# Side-chain replacements in a minibinder for a DUF7674 family protein

The target is a DUF7674 family protein from Sphingobacterium, possibly a single domain of it.

Target sequence: MKKLNYVRASYYIAQHFSAIRMEVKQLRRQRNFAGVLQALINHLRELQTLGDLDLISRHLNYLGRIHAKGNAYVQYLMENLFVRSLRSFQRLVSPEAWQELYRKMPKLFIAVYEKQINEQRIQII

Starting binder sequence: MTKAQKMRKIIRETAQEIRNLAAEAKRNGNVEEFILNAKALAKDMKEDLRDVLLSDDDEDDEEEED

Co-folded model of the target and the binder:
Amino acid sequence: MKKLNYVRASYYIAQHFSAIRMEVKQLRRQRNFAGVLQALINHLRELQTLGDLDLISRHLNYLGRIHAKGNAYVQYLMENLFVRSLRSFQRLVSPEAWQELYRKMPKLFIAVYEKQINEQRIQII
Amino acid sequence: MTKAQKMRKIIRETAQEIRNLAAEAKRNGNVEEFILNAKALAKDMKEDLRDVLLSDDDEDDEEEED
Repeated sequence: MKKLNYVRASYYIAQHFSAIRMEVKQLRRQRNFAGVLQALINHLRELQTLGDLDLISRHLNYLGRIHAKGNAYVQYLMENLFVRSLRSFQRLVSPEAWQELYRKMPKLFIAVYEKQINEQRIQII
Repeated sequence: MTKAQKMRKIIRETAQEIRNLAAEAKRNGNVEEFILNAKALAKDMKEDLRDVLLSDDDEDDEEEED
């Protein structure tokens, strides 16, 4: 399969996330993939208030597949906007909920997340 | 908006997006990416049109006789 550019990545995201489909399509038409990722971040924050951890986990794993198949631009934005936002998402959920989500999270997301945390520790020195 | 008006809007917006992608392909020579993108947008349009046709939203009270 050819690597996903932001157009096809946004298409698949809109297909999977029906609740934000129209917002994602508008942002795609504007060539605003960063905006698409912000819509995803906002949507996950809404979902956590409902407490459906299985749904959130399925969404994270779907986004992990989009990331893995993405071209350099898609991967860069997903890592630096979406994965980076997981630090603040962690603070919104209970420690128990976070542990369950982290256990099921895509391995590439975990690797990026931990690298980002480690970079911060080094800079503090 | 009537169903026909909604469908014409969907077609017009999709065609414009594909036209914009074609212009990009002319500038960068990346025809294969254009074909893949256009296929995805065509599928997206067909799904939108199906949703309009299947909707129970019959709001087509246009006054054209006056």

All structures and outcomes here are computed predictions, not experimental measurements.

## D48Q

Against the target, the D48Q form is predicted to perform far worse than the incumbent, the best design so far, which here is the starting binder. D48, on the binder's second helix, forms salt bridges with target R21 and K25. Glutamine can hydrogen-bond but has no negative charge to offer them, and the model finds no reliable placement for this candidate. The lost charge pairing is a likely cause, and D48 stays.

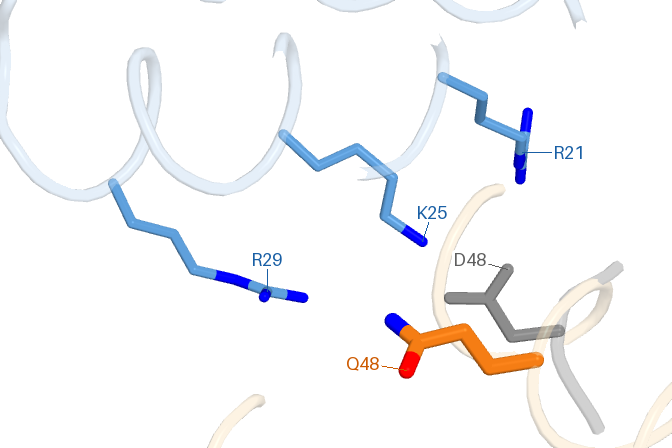
D48Q overlaid on the incumbent's pose near target R21, K25 and R29, with the old side chain gray, the new one orange and target residues blue. Dashes in these pictures mark polar contacts in a single prediction; the discussion ignores those that don't recur across predictions.

## L36D

Judged against the incumbent, L36D confers essentially no change in predicted binding. L36, on the second helix, rests against target K2 and R8, whose long side chains offer nonpolar surface as well as charge. Aspartate still touches K2 but loses R8 and forms no salt bridge with either. Leucine's packing therefore seems dispensable, though with nothing gained the incumbent keeps it.

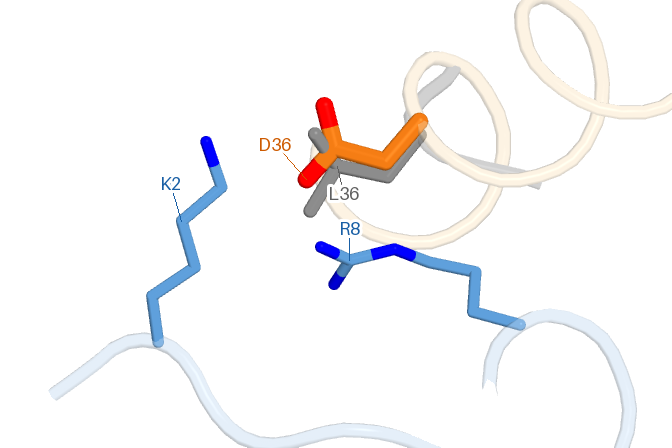
L36D beside target K2 and R8.

## E17S

From what the model says, E17S likely diminishes binding severely. E17, on the binder's first helix, pairs its carboxylate with target R28 and R29 and also lies against R29. Serine is neutral and much shorter, and the candidate has no dependable bound arrangement. Charge, reach or both could matter, since this replacement removes them together. E17 is retained.

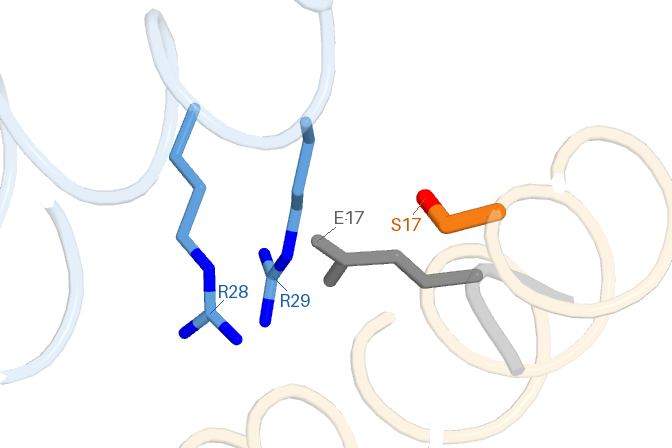
E17S with target R28 and R29.

## D44E

Against the target, the D44E form is predicted to perform far better than the incumbent. On the second helix, D44 packs against target Y11 and forms salt bridges with R21, K25 and R28. Glutamate carries the same charge on a side chain longer by a methylene group. It keeps the Y11 contact and the R28 bridge, gives up the bridges to R21 and K25, and packs against K25 instead. Binder L41 also loses contact with target R28.

The longer side chain may sit more comfortably between Y11 and K25, but the contacts alone do not explain so large a gain. A design can evidently rank higher while giving up salt bridges. This candidate becomes the incumbent.

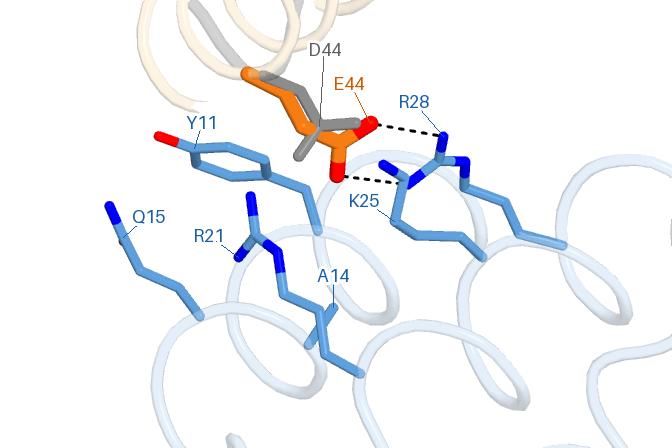
D44E among target Y11, A14, Q15, R21, K25 and R28.

## E33Y

Judged against the new incumbent, E33Y confers greatly diminished binding in the prediction. Binder E33, on the second helix, hydrogen-bonds to target N5 and forms a salt bridge with R8. Tyrosine puts a bulky neutral ring where that carboxylate was, and the model cannot settle on a complex. Lost charge and crowding are both plausible causes. The replacement is dropped.

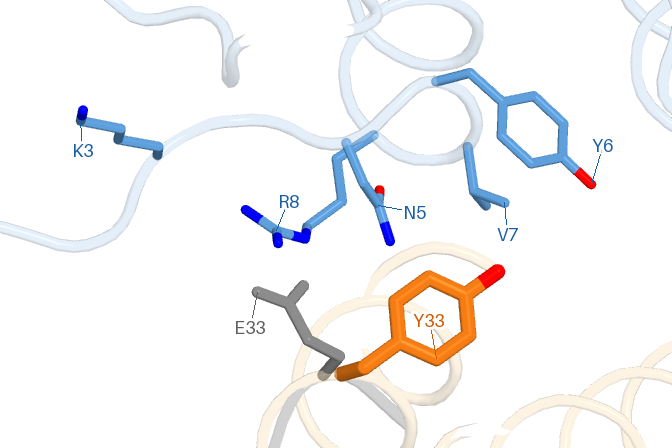
E33Y overlaid on the incumbent's pose, with target K3, N5, Y6, V7 and R8.

## E24Y

From what the model says, E24Y likely has little effect on binding. E24, on the first helix, lies against R31 in a target loop and forms a salt bridge with it, whereas tyrosine only grazes that arginine. Elsewhere, binder E33 gains packing against target N5 but loses its bridge to R8, and binder N37 loses a hydrogen bond to R8. The unchanged outcome suggests that the R31 pairing is not essential. The incumbent keeps E24.

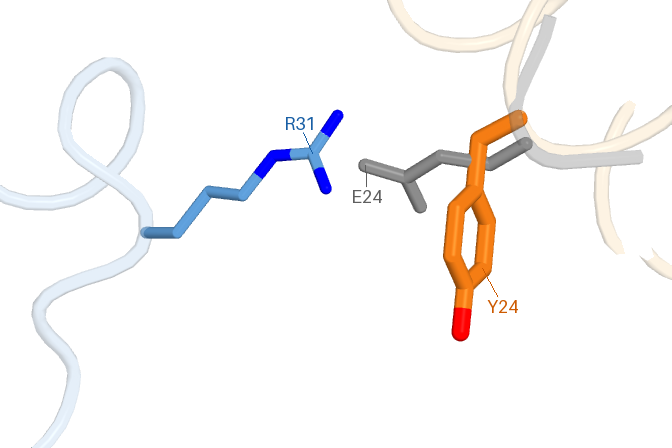
E24Y next to target R31.

## E33D

Against the target, the E33D form is expected to perform on a par with the incumbent. The shorter acid keeps the salt bridge to target R8 and adds one to K2, while the hydrogen bond to N5 disappears. Set beside E33Y, this suggests that position 33 suits an acid of either length, perhaps because the flexible basic side chains nearby can adjust to meet it. E33 remains.

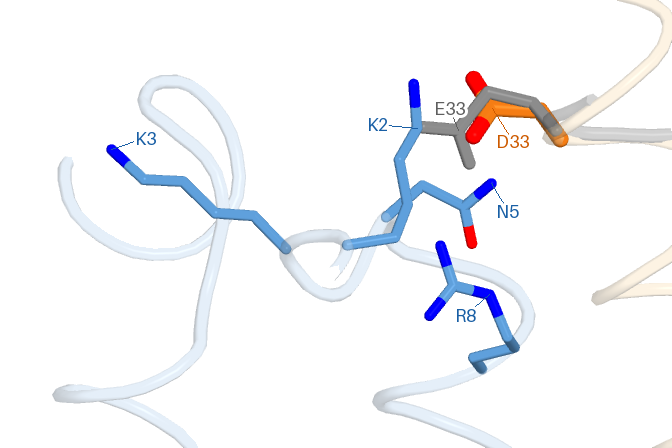
E33D with target K2, K3, N5 and R8.

## N37H

Judged against the incumbent, N37H confers much weaker predicted binding. N37, on the binder's second helix, hydrogen-bonds to target N5 and R8 while packing against V7. Histidine can also form hydrogen bonds, but its ring is larger and holds its polar atoms in different places. No convincing docked structure emerges, possibly because the ring cannot fit among these neighbors. The candidate is set aside.

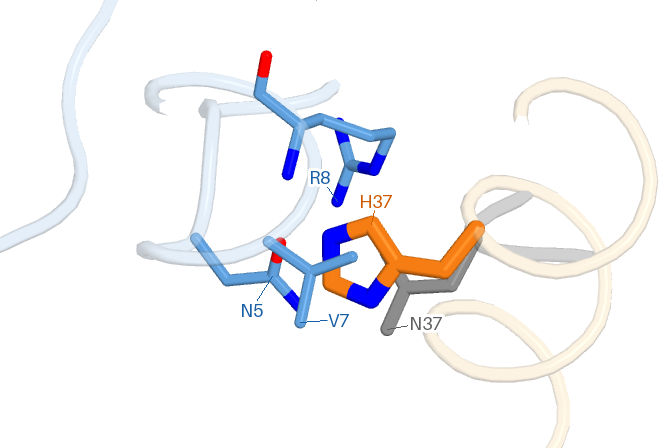
N37H overlaid on the incumbent's pose, near target N5, V7 and R8.

## R27S

From what the model says, R27S likely leaves binding about where it was. Binder R27, on the first helix, sits near target R31, placing like charges close together. Serine removes that pairing and makes no lasting contact with the target. Relieving repulsion might be expected to help, but these arginines may be exposed and mobile enough that it costs little. R27 stays.

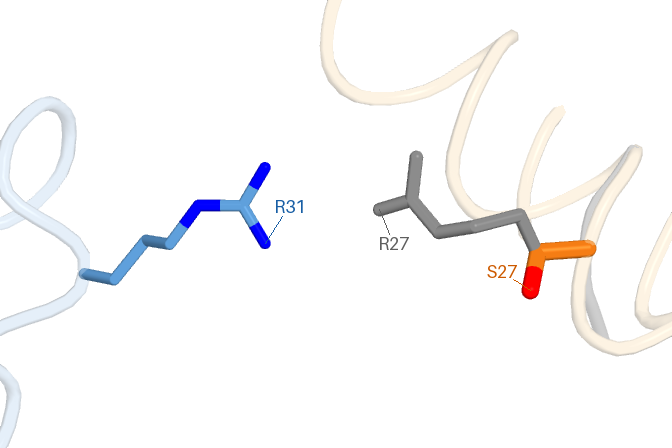
R27S and target R31.

## N37Y

Against the target, the N37Y form is predicted to perform far worse than the incumbent. Tyrosine replaces the small amide that meets target N5, V7 and R8 with a large ring whose hydroxyl lies much farther from the backbone. As with histidine, the model gives no trustworthy pose. Both results point toward limited room at this position, and the replacement is not kept.

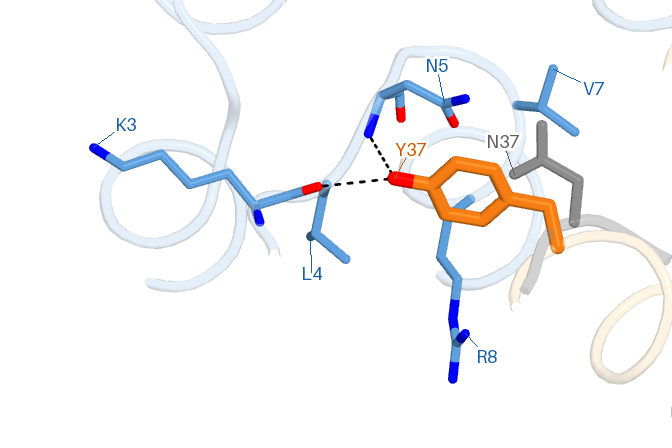
N37Y with target K3, L4, N5, V7 and R8.

## N20D

Judged against the incumbent, N20D confers no appreciable change in modelled binding. Binder N20, on the first helix, only brushes target R31, and aspartate does the same. An added negative charge near an arginine looks attractive, but no salt bridge forms, perhaps because the side chain is too far away or poorly aimed. The incumbent keeps N20.

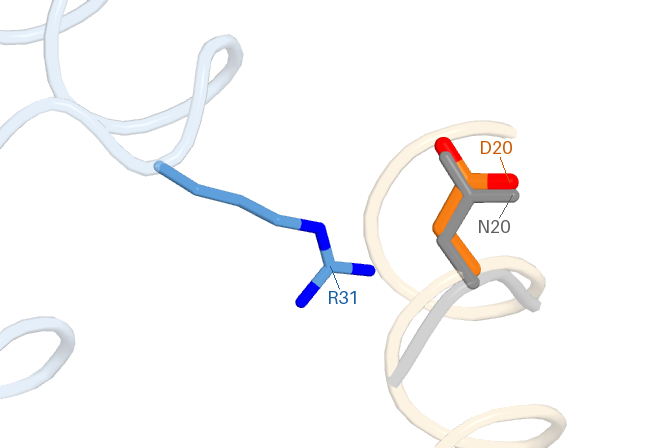
N20D near target R31.

## E13D

From what the model says, E13D likely makes little difference to binding. E13, on the binder's first helix, forms a salt bridge with target R29, which the shorter aspartate scarcely reaches. That bridge seems to contribute little, in contrast to the contacts of binder E17, which engages the same arginine along with R28. E13 is retained.

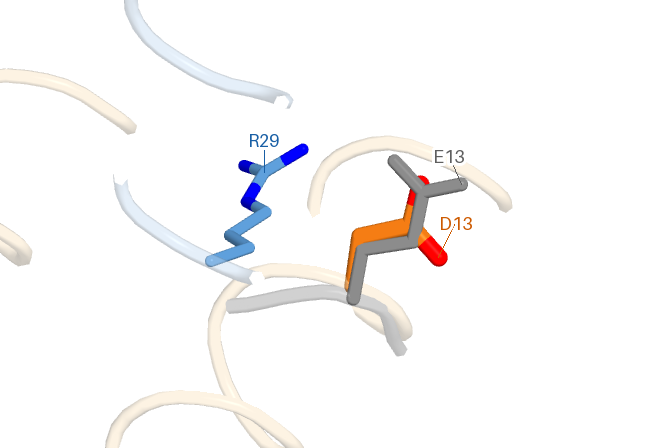
E13D beside target R29.

## E32D

Against the target, the E32D form is expected to perform about as well as the incumbent. Shortening this acid on the second helix reduces its salt bridge with target K2 to a glancing contact, and binder N37 also loses its hydrogen bond to target R8. K2 lies in a loop at the start of the target sequence, where flexibility may limit the value of an ion pair. E32 stays.

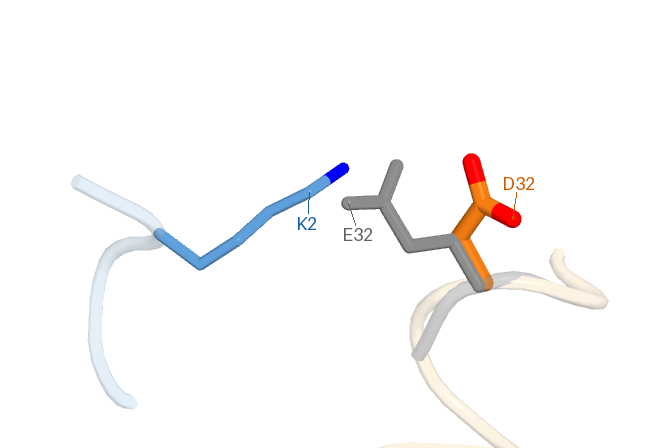
E32D with target K2.

## D48F

Judged against the incumbent, D48F confers sharply reduced binding in the model. Phenylalanine offers a nonpolar ring in place of the carboxylate that pairs with target R21 and K25, and the binder's position becomes uncertain. Glutamine and phenylalanine differ greatly in polarity, yet both fare badly here. Both lack the negative charge, the simplest explanation, although both are also larger than aspartate. D48 is kept.

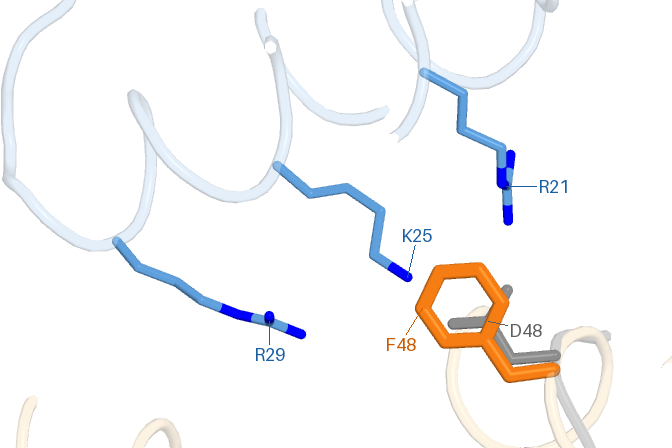
D48F overlaid on the incumbent's pose, with target R21, K25 and R29.

## N37D

From what the model says, N37D likely enhances binding relative to the incumbent. Aspartate is nearly the same size and shape as asparagine, and it preserves the hydrogen bond to target N5 and the packing against V7. The hydrogen bond to R8 becomes a salt bridge. The gain plausibly comes from adding a complementary charge without disturbing the fit. Unlike N20D, chemically the same replacement, this one acts where the side chain already engages an arginine closely. The candidate becomes the incumbent, carrying both D44E and N37D.

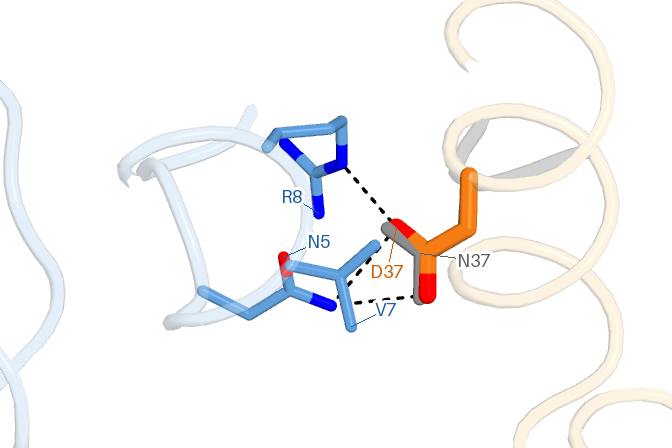
N37D among target N5, V7 and R8.

## D37W

Against the target, the D37W form is predicted to perform far worse than the incumbent. Tryptophan gives up aspartate's contacts with target N5 and V7 and its salt bridge to R8, lying instead against R8, Y11 and Y12.

The binder also shifts on the target. Its E13 and E17 lose their bridges to target R29, and its L21 leaves target V7. In exchange, binder E13 packs against R29, E24 hydrogen-bonds to N5 and E33 packs against R8. The large ring appears to be accommodated only by displacing the binder, and the new contacts do not seem to repay the losses. D37 remains.

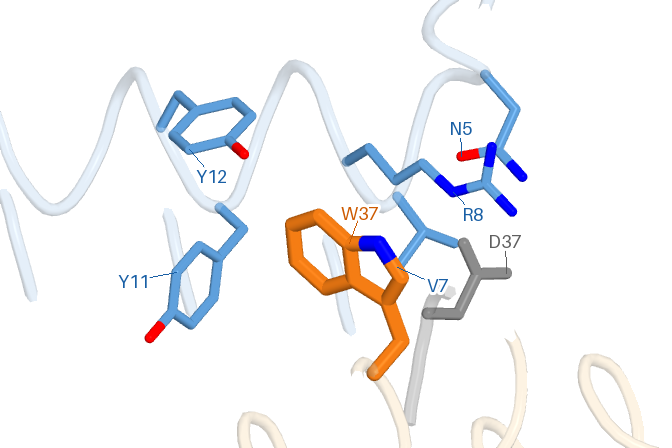
D37W with target N5, V7, R8, Y11 and Y12.

## D37Q

Judged against the incumbent, D37Q confers greatly diminished predicted binding. Glutamine lacks the charge that pairs with target R8 and is longer than the aspartate fitted against N5 and V7. The model cannot place this candidate with confidence. Charge is unlikely to be the whole explanation, because neutral asparagine supports a defined complex here, so the extra length probably matters too. The incumbent stands.

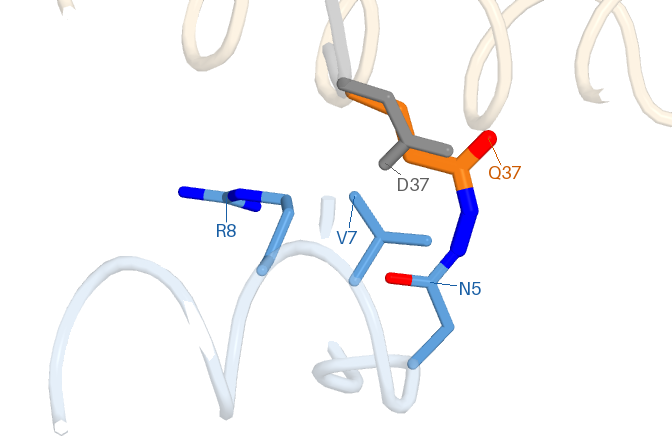
D37Q beside target N5, V7 and R8.

## What this target wants from a binder

The best design carries D44E and N37D. It has a confidently modelled interface and is predicted to bind far better than the starting binder.

Final binder sequence: MTKAQKMRKIIRETAQEIRNLAAEAKRNGNVEEFILDAKALAKEMKEDLRDVLLSDDDEDDEEEED

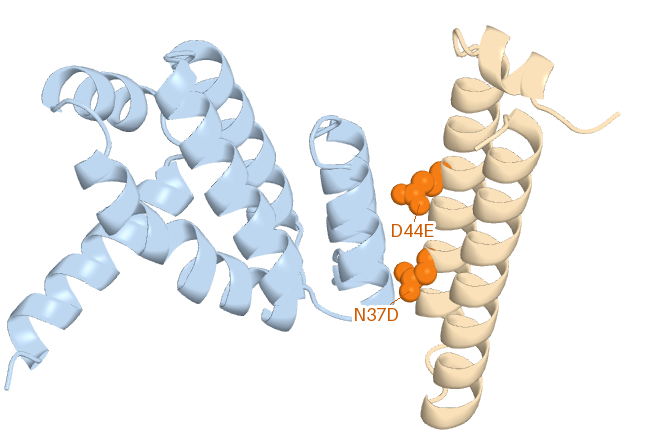
The whole final complex, with the target pale blue, the binder pale orange and the replaced side chains D37 and E44 as orange spheres.

The predictions favor well-placed acids facing this arginine- and lysine-rich surface. On the binder's first helix, they favor keeping E17 against target R28 and R29. On the second, they favor an acid of either length at 33 near target R8, aspartate at 37 against N5, V7 and R8, glutamate at 44 against Y11, K25 and R28, and aspartate at 48 against R21 and K25. Length matters alongside charge: position 44 prefers the longer acid, while 37 appears to need a short side chain.

Binder positions 13, 20, 24, 27, 32 and 36 each tolerate the single replacement tried, without predicted benefit. Binder L21 packs against target V7, A40 against Y11, and E47 meets Q15 and R21, but these positions were never varied, so their preferences are unknown.

The predictions argue against neutral replacements for the acids at 17, 33 and 48, and against rings or the longer glutamine at 37. They give no support to adding negative charge indiscriminately, and favor it where a side chain fits and already reaches a basic partner.